# Minibinder substitutions against a heavy metal-associated domain protein

The target was a heavy metal-associated domain protein from Micrococcales.

Target sequence: MPISTFSVSGMTCEHCVRAVKQEVGDISGVTQVEVELGTPSTVTVQSTEPISHQDVVAAIDEAGYEVV

Starting binder sequence: PSLERRVQKVIYKIMKELREYMEMRMEEKGYSEEEKQRIMAILDSMFWDYLEIEVERELKDRGMSAEEVKELEVERLKRLIDILLQ

This is the structural model for those sequences.
Amino acid sequence: MPISTFSVSGMTCEHCVRAVKQEVGDISGVTQVEVELGTPSTVTVQSTEPISHQDVVAAIDEAGYEVV
Amino acid sequence: PSLERRVQKVIYKIMKELREYMEMRMEEKGYSEEEKQRIMAILDSMFWDYLEIEVERELKDRGMSAEEVKELEVERLKRLIDILLQ
């Protein structure tokens, strides 16, 4: 039951949270995405199998934010 | 991709440019980190609410491309940012 944690800059409101949850949640195998707003924000990803770091980084970038 | 997803993707790109612009302008004006965070949260939310309506109209009703919509709204909202952050 893999859990991965990412630090993300640029997230400021609930729209940001929804966007990141949407894009990261679309990755095959992701079962849960949690976001704790902060500077930087913390994104926690649960998945059925180990998830590619690059895939999560790309999804967060697609939503308009940056993994730091 | 559904119209809703197309709208979302355009908004992502618009908001990324606007956040970068707001950060730059607030840094130039000497805002504290606390002020920048507070202002960013308010404007980010307001711009999203506005864009969810306008981007759909522009893509669907006016037949604009995603790139045309992005360019139009970024330019429009940068002018508003200039007024608000003077």
């Amino acid at each position: 039951m893999p859990i991965s944690t990412f630090s993300v800059s640029g997230m400021t409101c609930e729209h940001c949270v929804r966007a990141v949850k949407q894009e990261v949640g679309d990755i095959s195998g992701v079962t849960q995405v949690e976001v704790e707003l902060g500077t930087p924000s913390t994104v926690t990803v649960q998945s059925t199998e180990p998830i590619s770091h690059q895939d999560v980084v790309a999804a967060i970038d697609e939503a308009g934010y940056e993994v730091v | 991709p559904s119209l809703e997803r197309r709208v979302q993707k355009v908004i992502y790109k618009i908001m990324k440019e606007l956040r970068e612009y707001m950060e730059m302008r607030m840094e130039e004006k000497g805002y504290s980190e606390e002020e920048k965070q507070r202002i960013m949260a308010i404007l980010d939310s307001m711009f999203w609410d506005y864009l969810e309506i306008e981007v759909e109209r522009e893509l669907k009703d006016r037949g604009m491309s995603a790139e045309e919509v992005k360019e139009l709204e970024v330019e429009r909202l940068k002018r508003l940012i200039d007024i608000l952050l003077q």

None of these binders was made or assayed, and all structures and binding effects are computed predictions.

## Contacts along binder helices 1 and 2

R19A/S45D was predicted to be highly detrimental to binding relative to the starting design, which remained the parent. Binder Arg19, on helix 1, had hydrogen-bonded to the target's Gly64 backbone and to Tyr65, against which it also packed. Alanine is too short to do the same. On helix 2, Asp45 put a charge where serine had grazed target Cys13 and His15. The variant could not be placed reliably on the target, and either substitution may have been responsible.

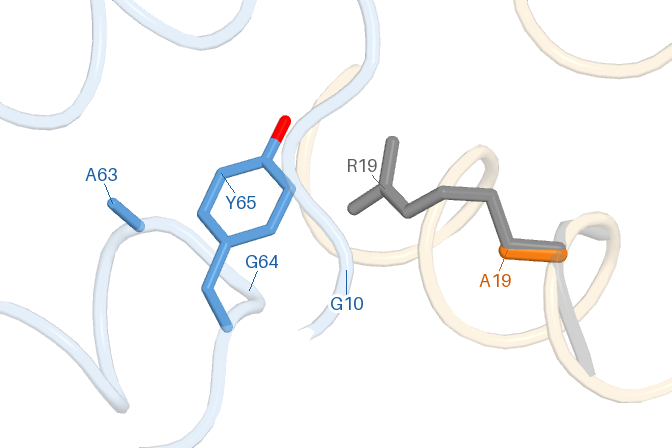
R19A is overlaid on the parent's pose, with the old side chain in gray, the new one in orange, and target Gly10, Ala63, Gly64 and Tyr65 in blue. Only one of the repeated predictions is pictured each time, with dashes for its possible hydrogen bonds; the description keeps to bonds found in a majority of the models.

R5E/A41V made the binder much looser than the parent in the prediction. Binder Arg5 had formed salt bridges with target Glu23 and Asp26, which would probably repel a glutamate. Binder Ala41 had rested against target Thr12, where a branched valine might not fit. No dependable binding mode emerged to support either explanation.

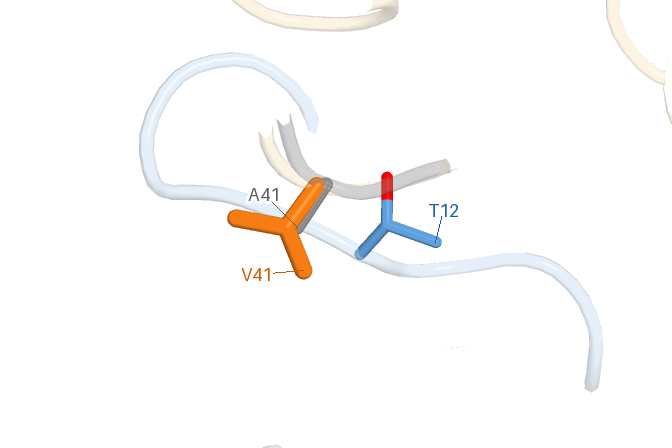
A41V is shown beside target Thr12, with the variant laid onto the parent's pose.

With Y12R/E52D, predicted affinity fell steeply. Binder Tyr12 had lain across target Ala19, Glu23, Glu62 and Ala63 and hydrogen-bonded to Glu23, while binder Glu52 had paired with target Arg18. Arginine suits the nearby acids in charge but lacks the aromatic ring, and aspartate has less reach than glutamate. The modelled complex was too uncertain to show what either new residue did.

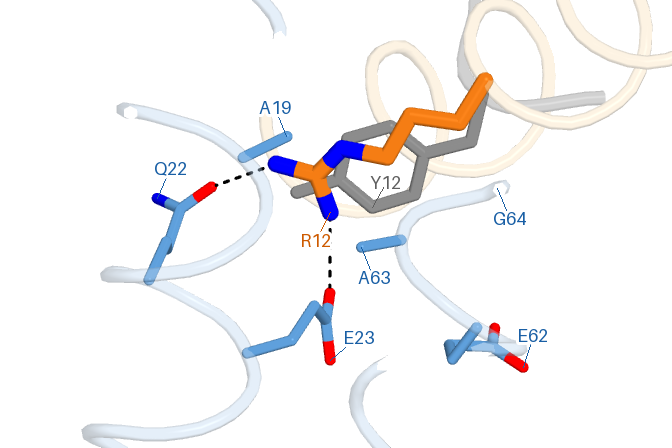
Y12R is shown among target Ala19, Gln22, Glu23, Glu62, Ala63 and Gly64.

## Binder position 44 and target Cys13

For the D44T variant, the interface was predicted to bind far better, and this design became the parent. Binder Asp44 had hydrogen-bonded to target Thr12 and packed against Cys13. Threonine kept the packing without the hydrogen bond. Elsewhere, binder Trp48 gained contact with target Ala19, and binder Arg19 settled against target Gly10 while giving up its hydrogen bond to Tyr65. Burying a carboxylate is costly because it must shed water, so a small neutral side chain plausibly suited this site better.

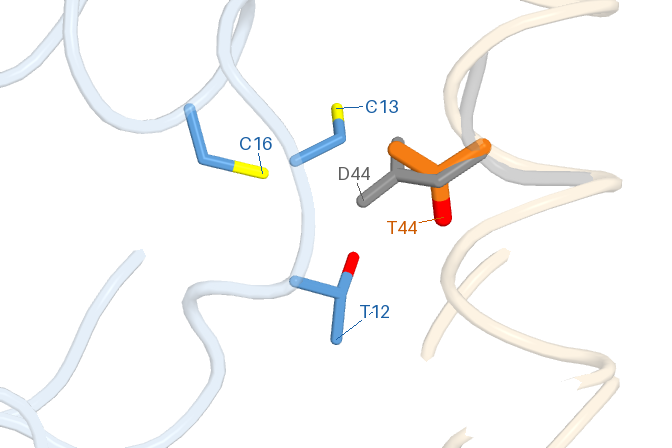
D44T is shown with target Thr12, Cys13 and Cys16.

## The salt bridges and binder Arg19

K9E/A41E was expected to be very harmful to binding compared with the D44T parent. Binder Lys9 had formed salt bridges with target Glu23 and Glu62, so reversing its charge probably set acid against acid. Glu41 also brought bulk and charge to where the binder's alanine had met target Thr12. The variant had no trustworthy pose, and the two effects could not be separated.

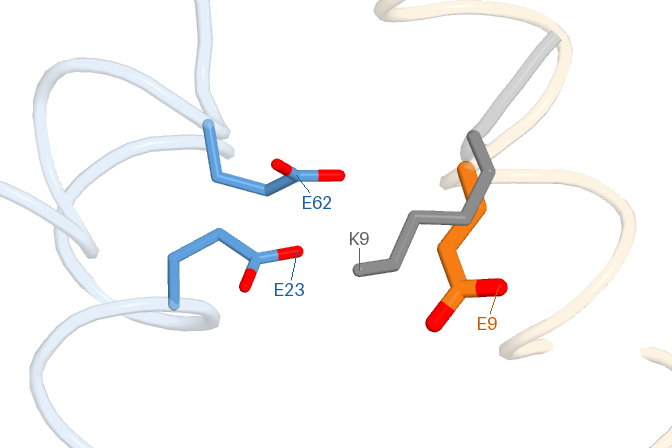
K9E is shown with target Glu23 and Glu62.

R19S/Q37N gave a far looser binder in the model. Binder Arg19 had packed against target Gly10 and Tyr65 and hydrogen-bonded to the Gly64 backbone, and binder Gln37 had leaned on target Thr39. Both replacements were shorter and may have failed to reach these loops, although the complex was too poorly defined to tell.

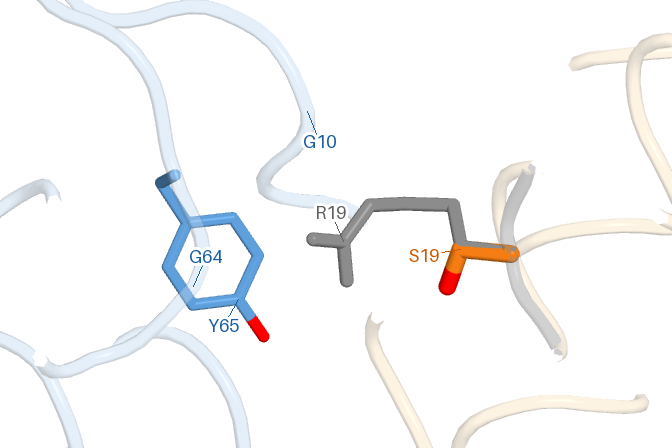
R19S is superposed on the parent's pose near target Gly10, Gly64 and Tyr65.

Where E52Y was made, computed affinity slipped. The binder lost its salt bridge to target Arg18, and the tyrosine only brushed target His15. Binder Arg19 regained its hydrogen bond to target Tyr65 but left Gly10, while binder Gln37 and Trp48 came off target Thr39 and Ala19, respectively. The ring apparently found too little surface to make up for the charge pair.

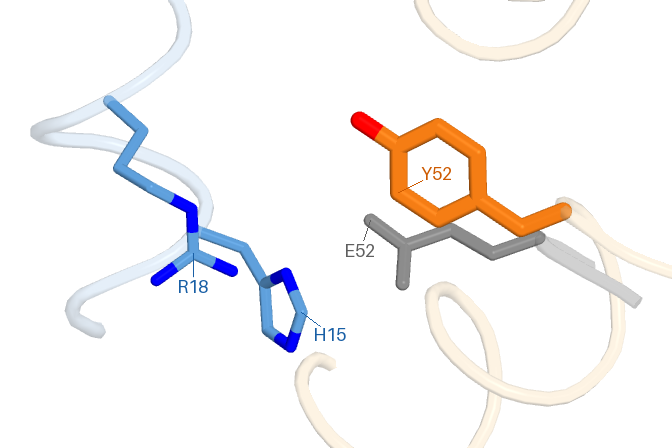
E52Y is shown with target His15 and Arg18.

The K9L variant's interface was modelled as binding worse than the parent's. Binder Lys9 had both packed against target Glu62 and paired with the charges of Glu62 and Glu23, whereas leucine merely skimmed Glu62. Binder Arg5 also lost its salt bridge to target Asp26, although binder Gln8 gained a hydrogen bond to target Gln22. This single substitution suggested that the acidic patch called for positive charge more than for hydrocarbon surface.

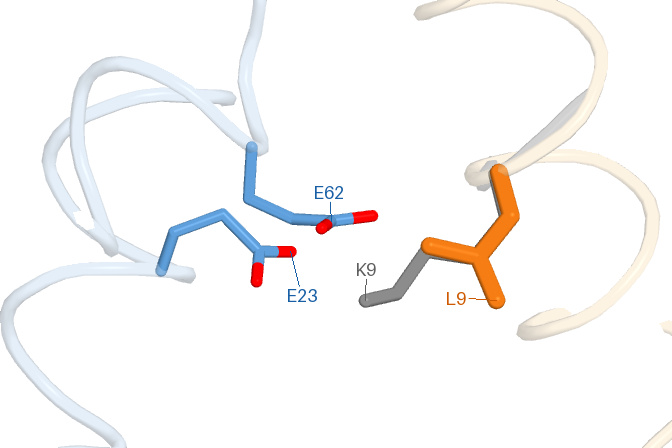
K9L is shown opposite target Glu23 and Glu62.

R19F/W48L was predicted to be strongly detrimental, leaving no credible placement on the target. Phenylalanine could in principle pack against target Tyr65, but its side chain cannot donate the hydrogen bond that binder Arg19 had given to target Gly64. Leucine offers less surface than binder Trp48, which had covered target His15 and Ala19. Either loss could have mattered.

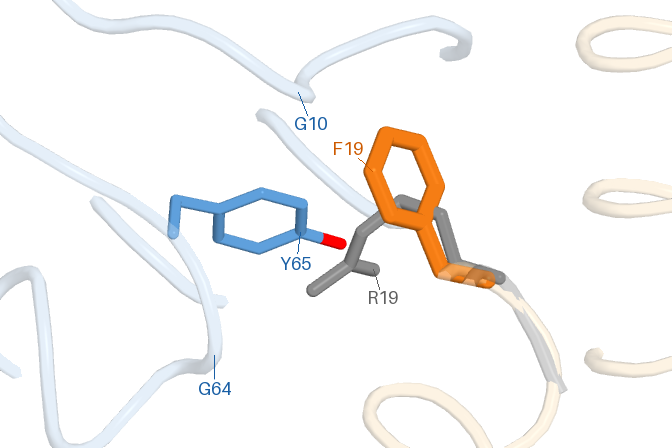
R19F is laid onto the parent's pose beside target Gly10, Gly64 and Tyr65.

K9Q/S45M was computed to loosen binding greatly. Binder Gln9 hardly reached target Glu62 and lacked the lysine's salt bridges. Binder Met45 packed against target His15, which serine had only grazed, but this added contact did not rescue the variant. The result fitted a need for positive charge at position 9, though the methionine may have carried its own cost.

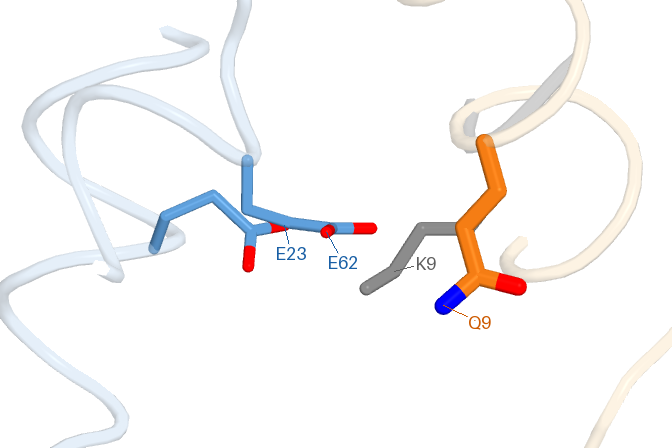
K9Q is shown near target Glu23 and Glu62.

## The target loops around Thr12 and Gly64

With A41G, predicted affinity was roughly preserved, and the D44T design stayed the parent. Binder Ala41 had packed against target Thr12, while glycine made only glancing contact with Thr12 and Cys13. The methyl group therefore seemed to contribute little on balance.

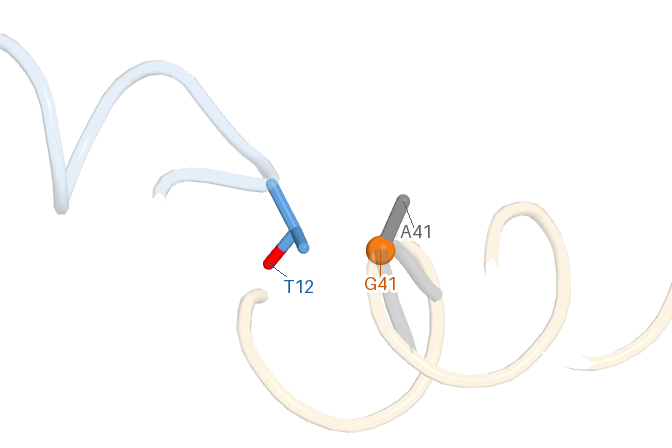
A41G is shown next to target Thr12.

For the K16A/R19N variant, the modelled interface bound far worse. Binder Ala16 lost the lysine's faint contact with target Gly64. Binder Asn19 only skimmed target Tyr65, without the arginine's packing or backbone hydrogen bond. On helix 2, binder Gln37, Thr44 and Trp48 also lost their packing against target Thr39, Cys13 and Ala19, respectively. The contacts pointed toward Arg19 as the larger loss, but neither substitution was tried alone.

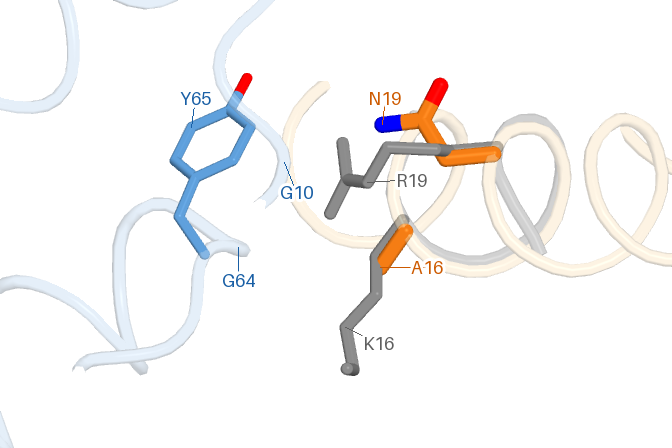
R19N and K16A are shown with target Gly10, Gly64 and Tyr65.

T44Q/E52K was expected to be severely detrimental to binding. Binder Gln44 exchanged packing against target Cys13 for a hydrogen bond to Thr12. Binder Lys52 found no lasting partner, perhaps because target Arg18 repelled it. The shifts that had accompanied D44T were also undone: binder Trp48 left target Ala19, and binder Arg19 traded packing against target Gly10 for a hydrogen bond to Tyr65. Binder Gln8 bonded to target Gln22 as well, so added hydrogen bonds were a poor guide to the outcome.

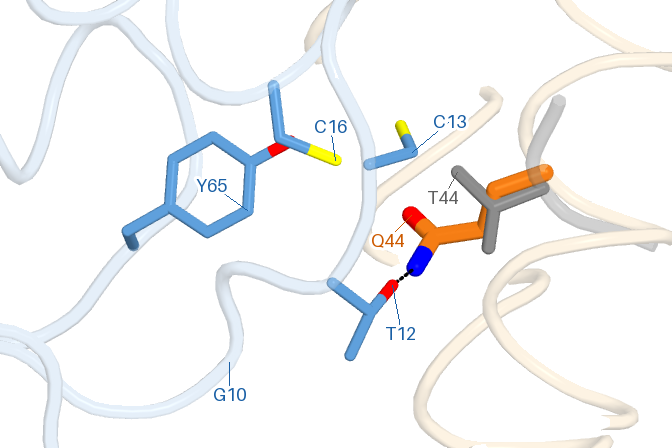
T44Q is shown among target Gly10, Thr12, Cys13, Cys16 and Tyr65.

M40D made for a looser binder in the prediction. Binder Asp40 still packed against target Thr12, as methionine had, and added a hydrogen bond to it, but binder Gln37 lost contact with target Thr39. As at position 44, the cost of holding a carboxylate against this loop may have exceeded the value of the bond.

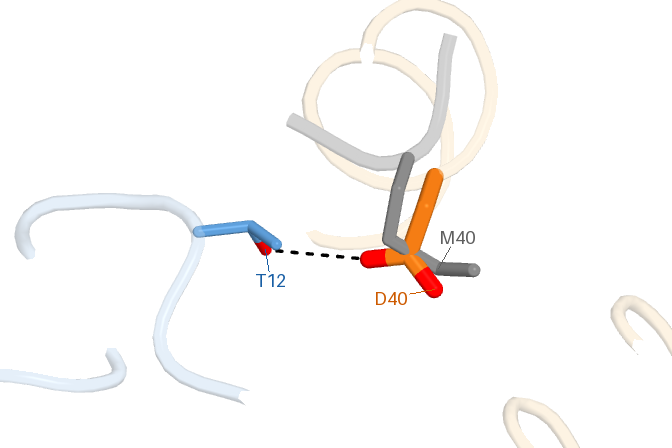
M40D is shown beside target Thr12.

Where Q37Y/A41G was made, predicted affinity climbed, and both substitutions joined D44T in the new parent. Binder Gln37 had packed against target Thr39 alone, whereas the tyrosine spanned Thr39 and Thr12. Binder Gly41 lightly touched target Thr12 and Cys13, and binder Ser45 now packed against Cys13. Since A41G alone had been about neutral, the broad tyrosine ring probably supplied the gain, although glycine may have helped accommodate it.

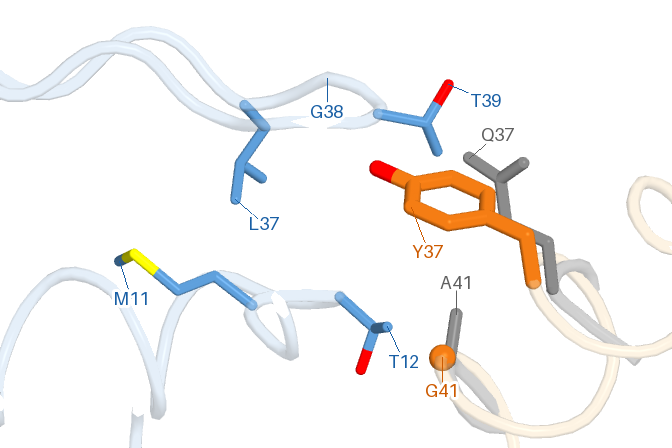
Q37Y and A41G are shown with target Met11, Thr12, Leu37, Gly38 and Thr39.

## Target His15 and the lightly contacting positions

The M40I/S45H variant's interface was predicted to bind about as well as the new parent's, and the pair was not carried forward. Binder Ile40 kept the methionine's packing against target Thr12. Binder His45 lay against target His15, where serine had packed against Cys13. Both positions appeared to allow some variation, unless opposing effects had cancelled.

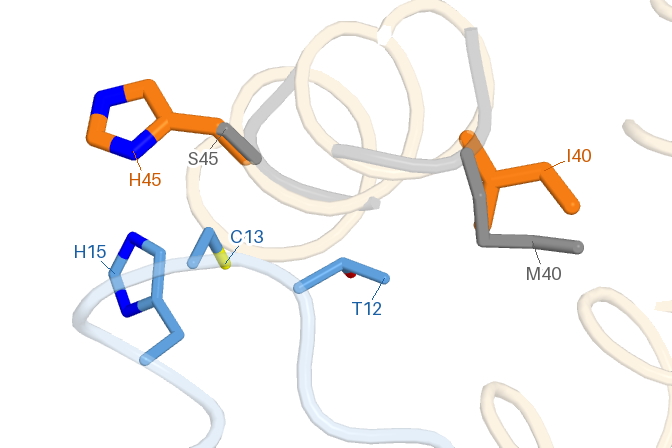
S45H and M40I are shown with target Thr12, Cys13 and His15.

K16T/D49S was computed to be very damaging to binding, and no reliable complex was obtained. Binder Asp49 had hydrogen-bonded to target His15, which the shorter, uncharged serine might not manage. Binder Lys16 had only brushed target Gly64, but threonine is less favorable in a helix and could also have contributed.

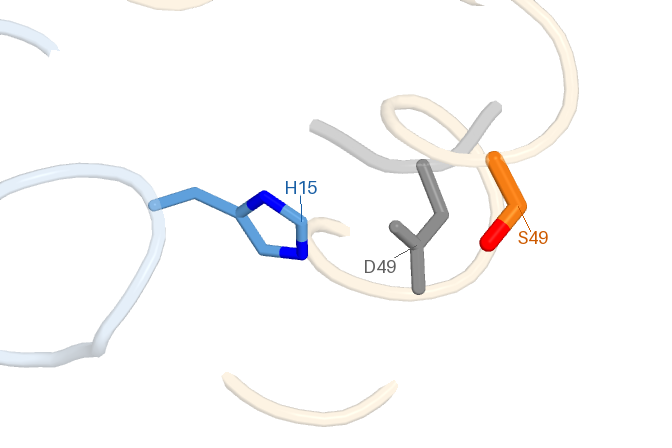
D49S is shown near target His15.

Q8H/K16H left the binder much looser than the parent in the model. The histidines grazed target Gln22 and Gly64, much as binder Gln8 and Lys16 had, and binder Trp48 lost its packing against target Ala19. These modest contact changes did not explain so large a drop.

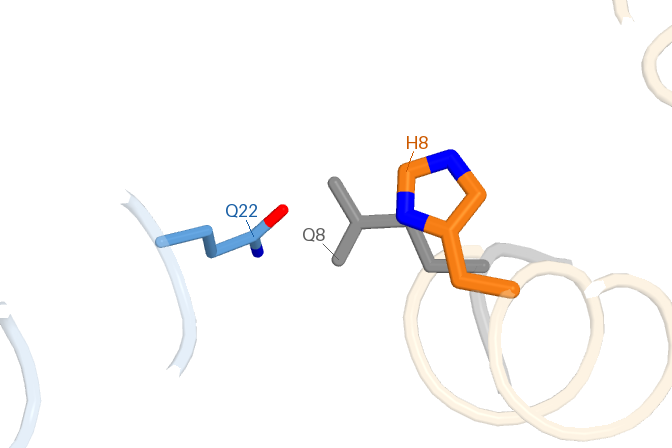
Q8H is shown beside target Gln22.

## The whole interface

The best design carried Q37Y/A41G/D44T, all on helix 2. Its interface was modelled with confidence, and it was predicted to bind far better than the starting design.

Final binder sequence: PSLERRVQKVIYKIMKELREYMEMRMEEKGYSEEEKYRIMGILTSMFWDYLEIEVERELKDRGMSAEEVKELEVERLKRLIDILLQ

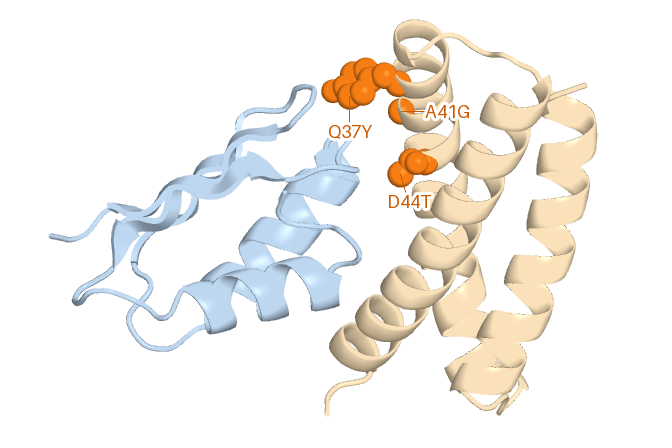
The final complex is shown with the target in pale blue, the binder in pale orange and the Q37Y/A41G/D44T positions as orange spheres.

On binder helix 1, the predictions favored keeping positive Arg5 and Lys9 opposite the target's Glu23, Asp26 and Glu62, aromatic Tyr12 over target Ala19 and Ala63, and the long hydrogen-bond donor Arg19 at target Gly64 and Tyr65. Of these binder positions, only 9 was changed alone, so the case for the others rested on contacts and paired substitutions.

On binder helix 2, they favored uncharged packing against the target's Thr12, Cys13 and Thr39. That meant above all a small threonine at 44, along with tyrosine at 37, methionine or isoleucine at 40, and glycine or alanine at 41. The large ring of Trp48 and the hydrogen-bonding Asp49 were best retained opposite target His15. Glutamate also remained preferred at 52, although its salt bridge to target Arg18 was not a clear feature of the final model.

The predictions argued against acids facing target Thr12 and Cys13, against removing or reversing the salt-bridging charges, and against trading packing for hydrogen bonds. Light contact did not mark a position as safe to change, since every variant that replaced binder Lys16, always alongside another substitution, was predicted to bind far worse.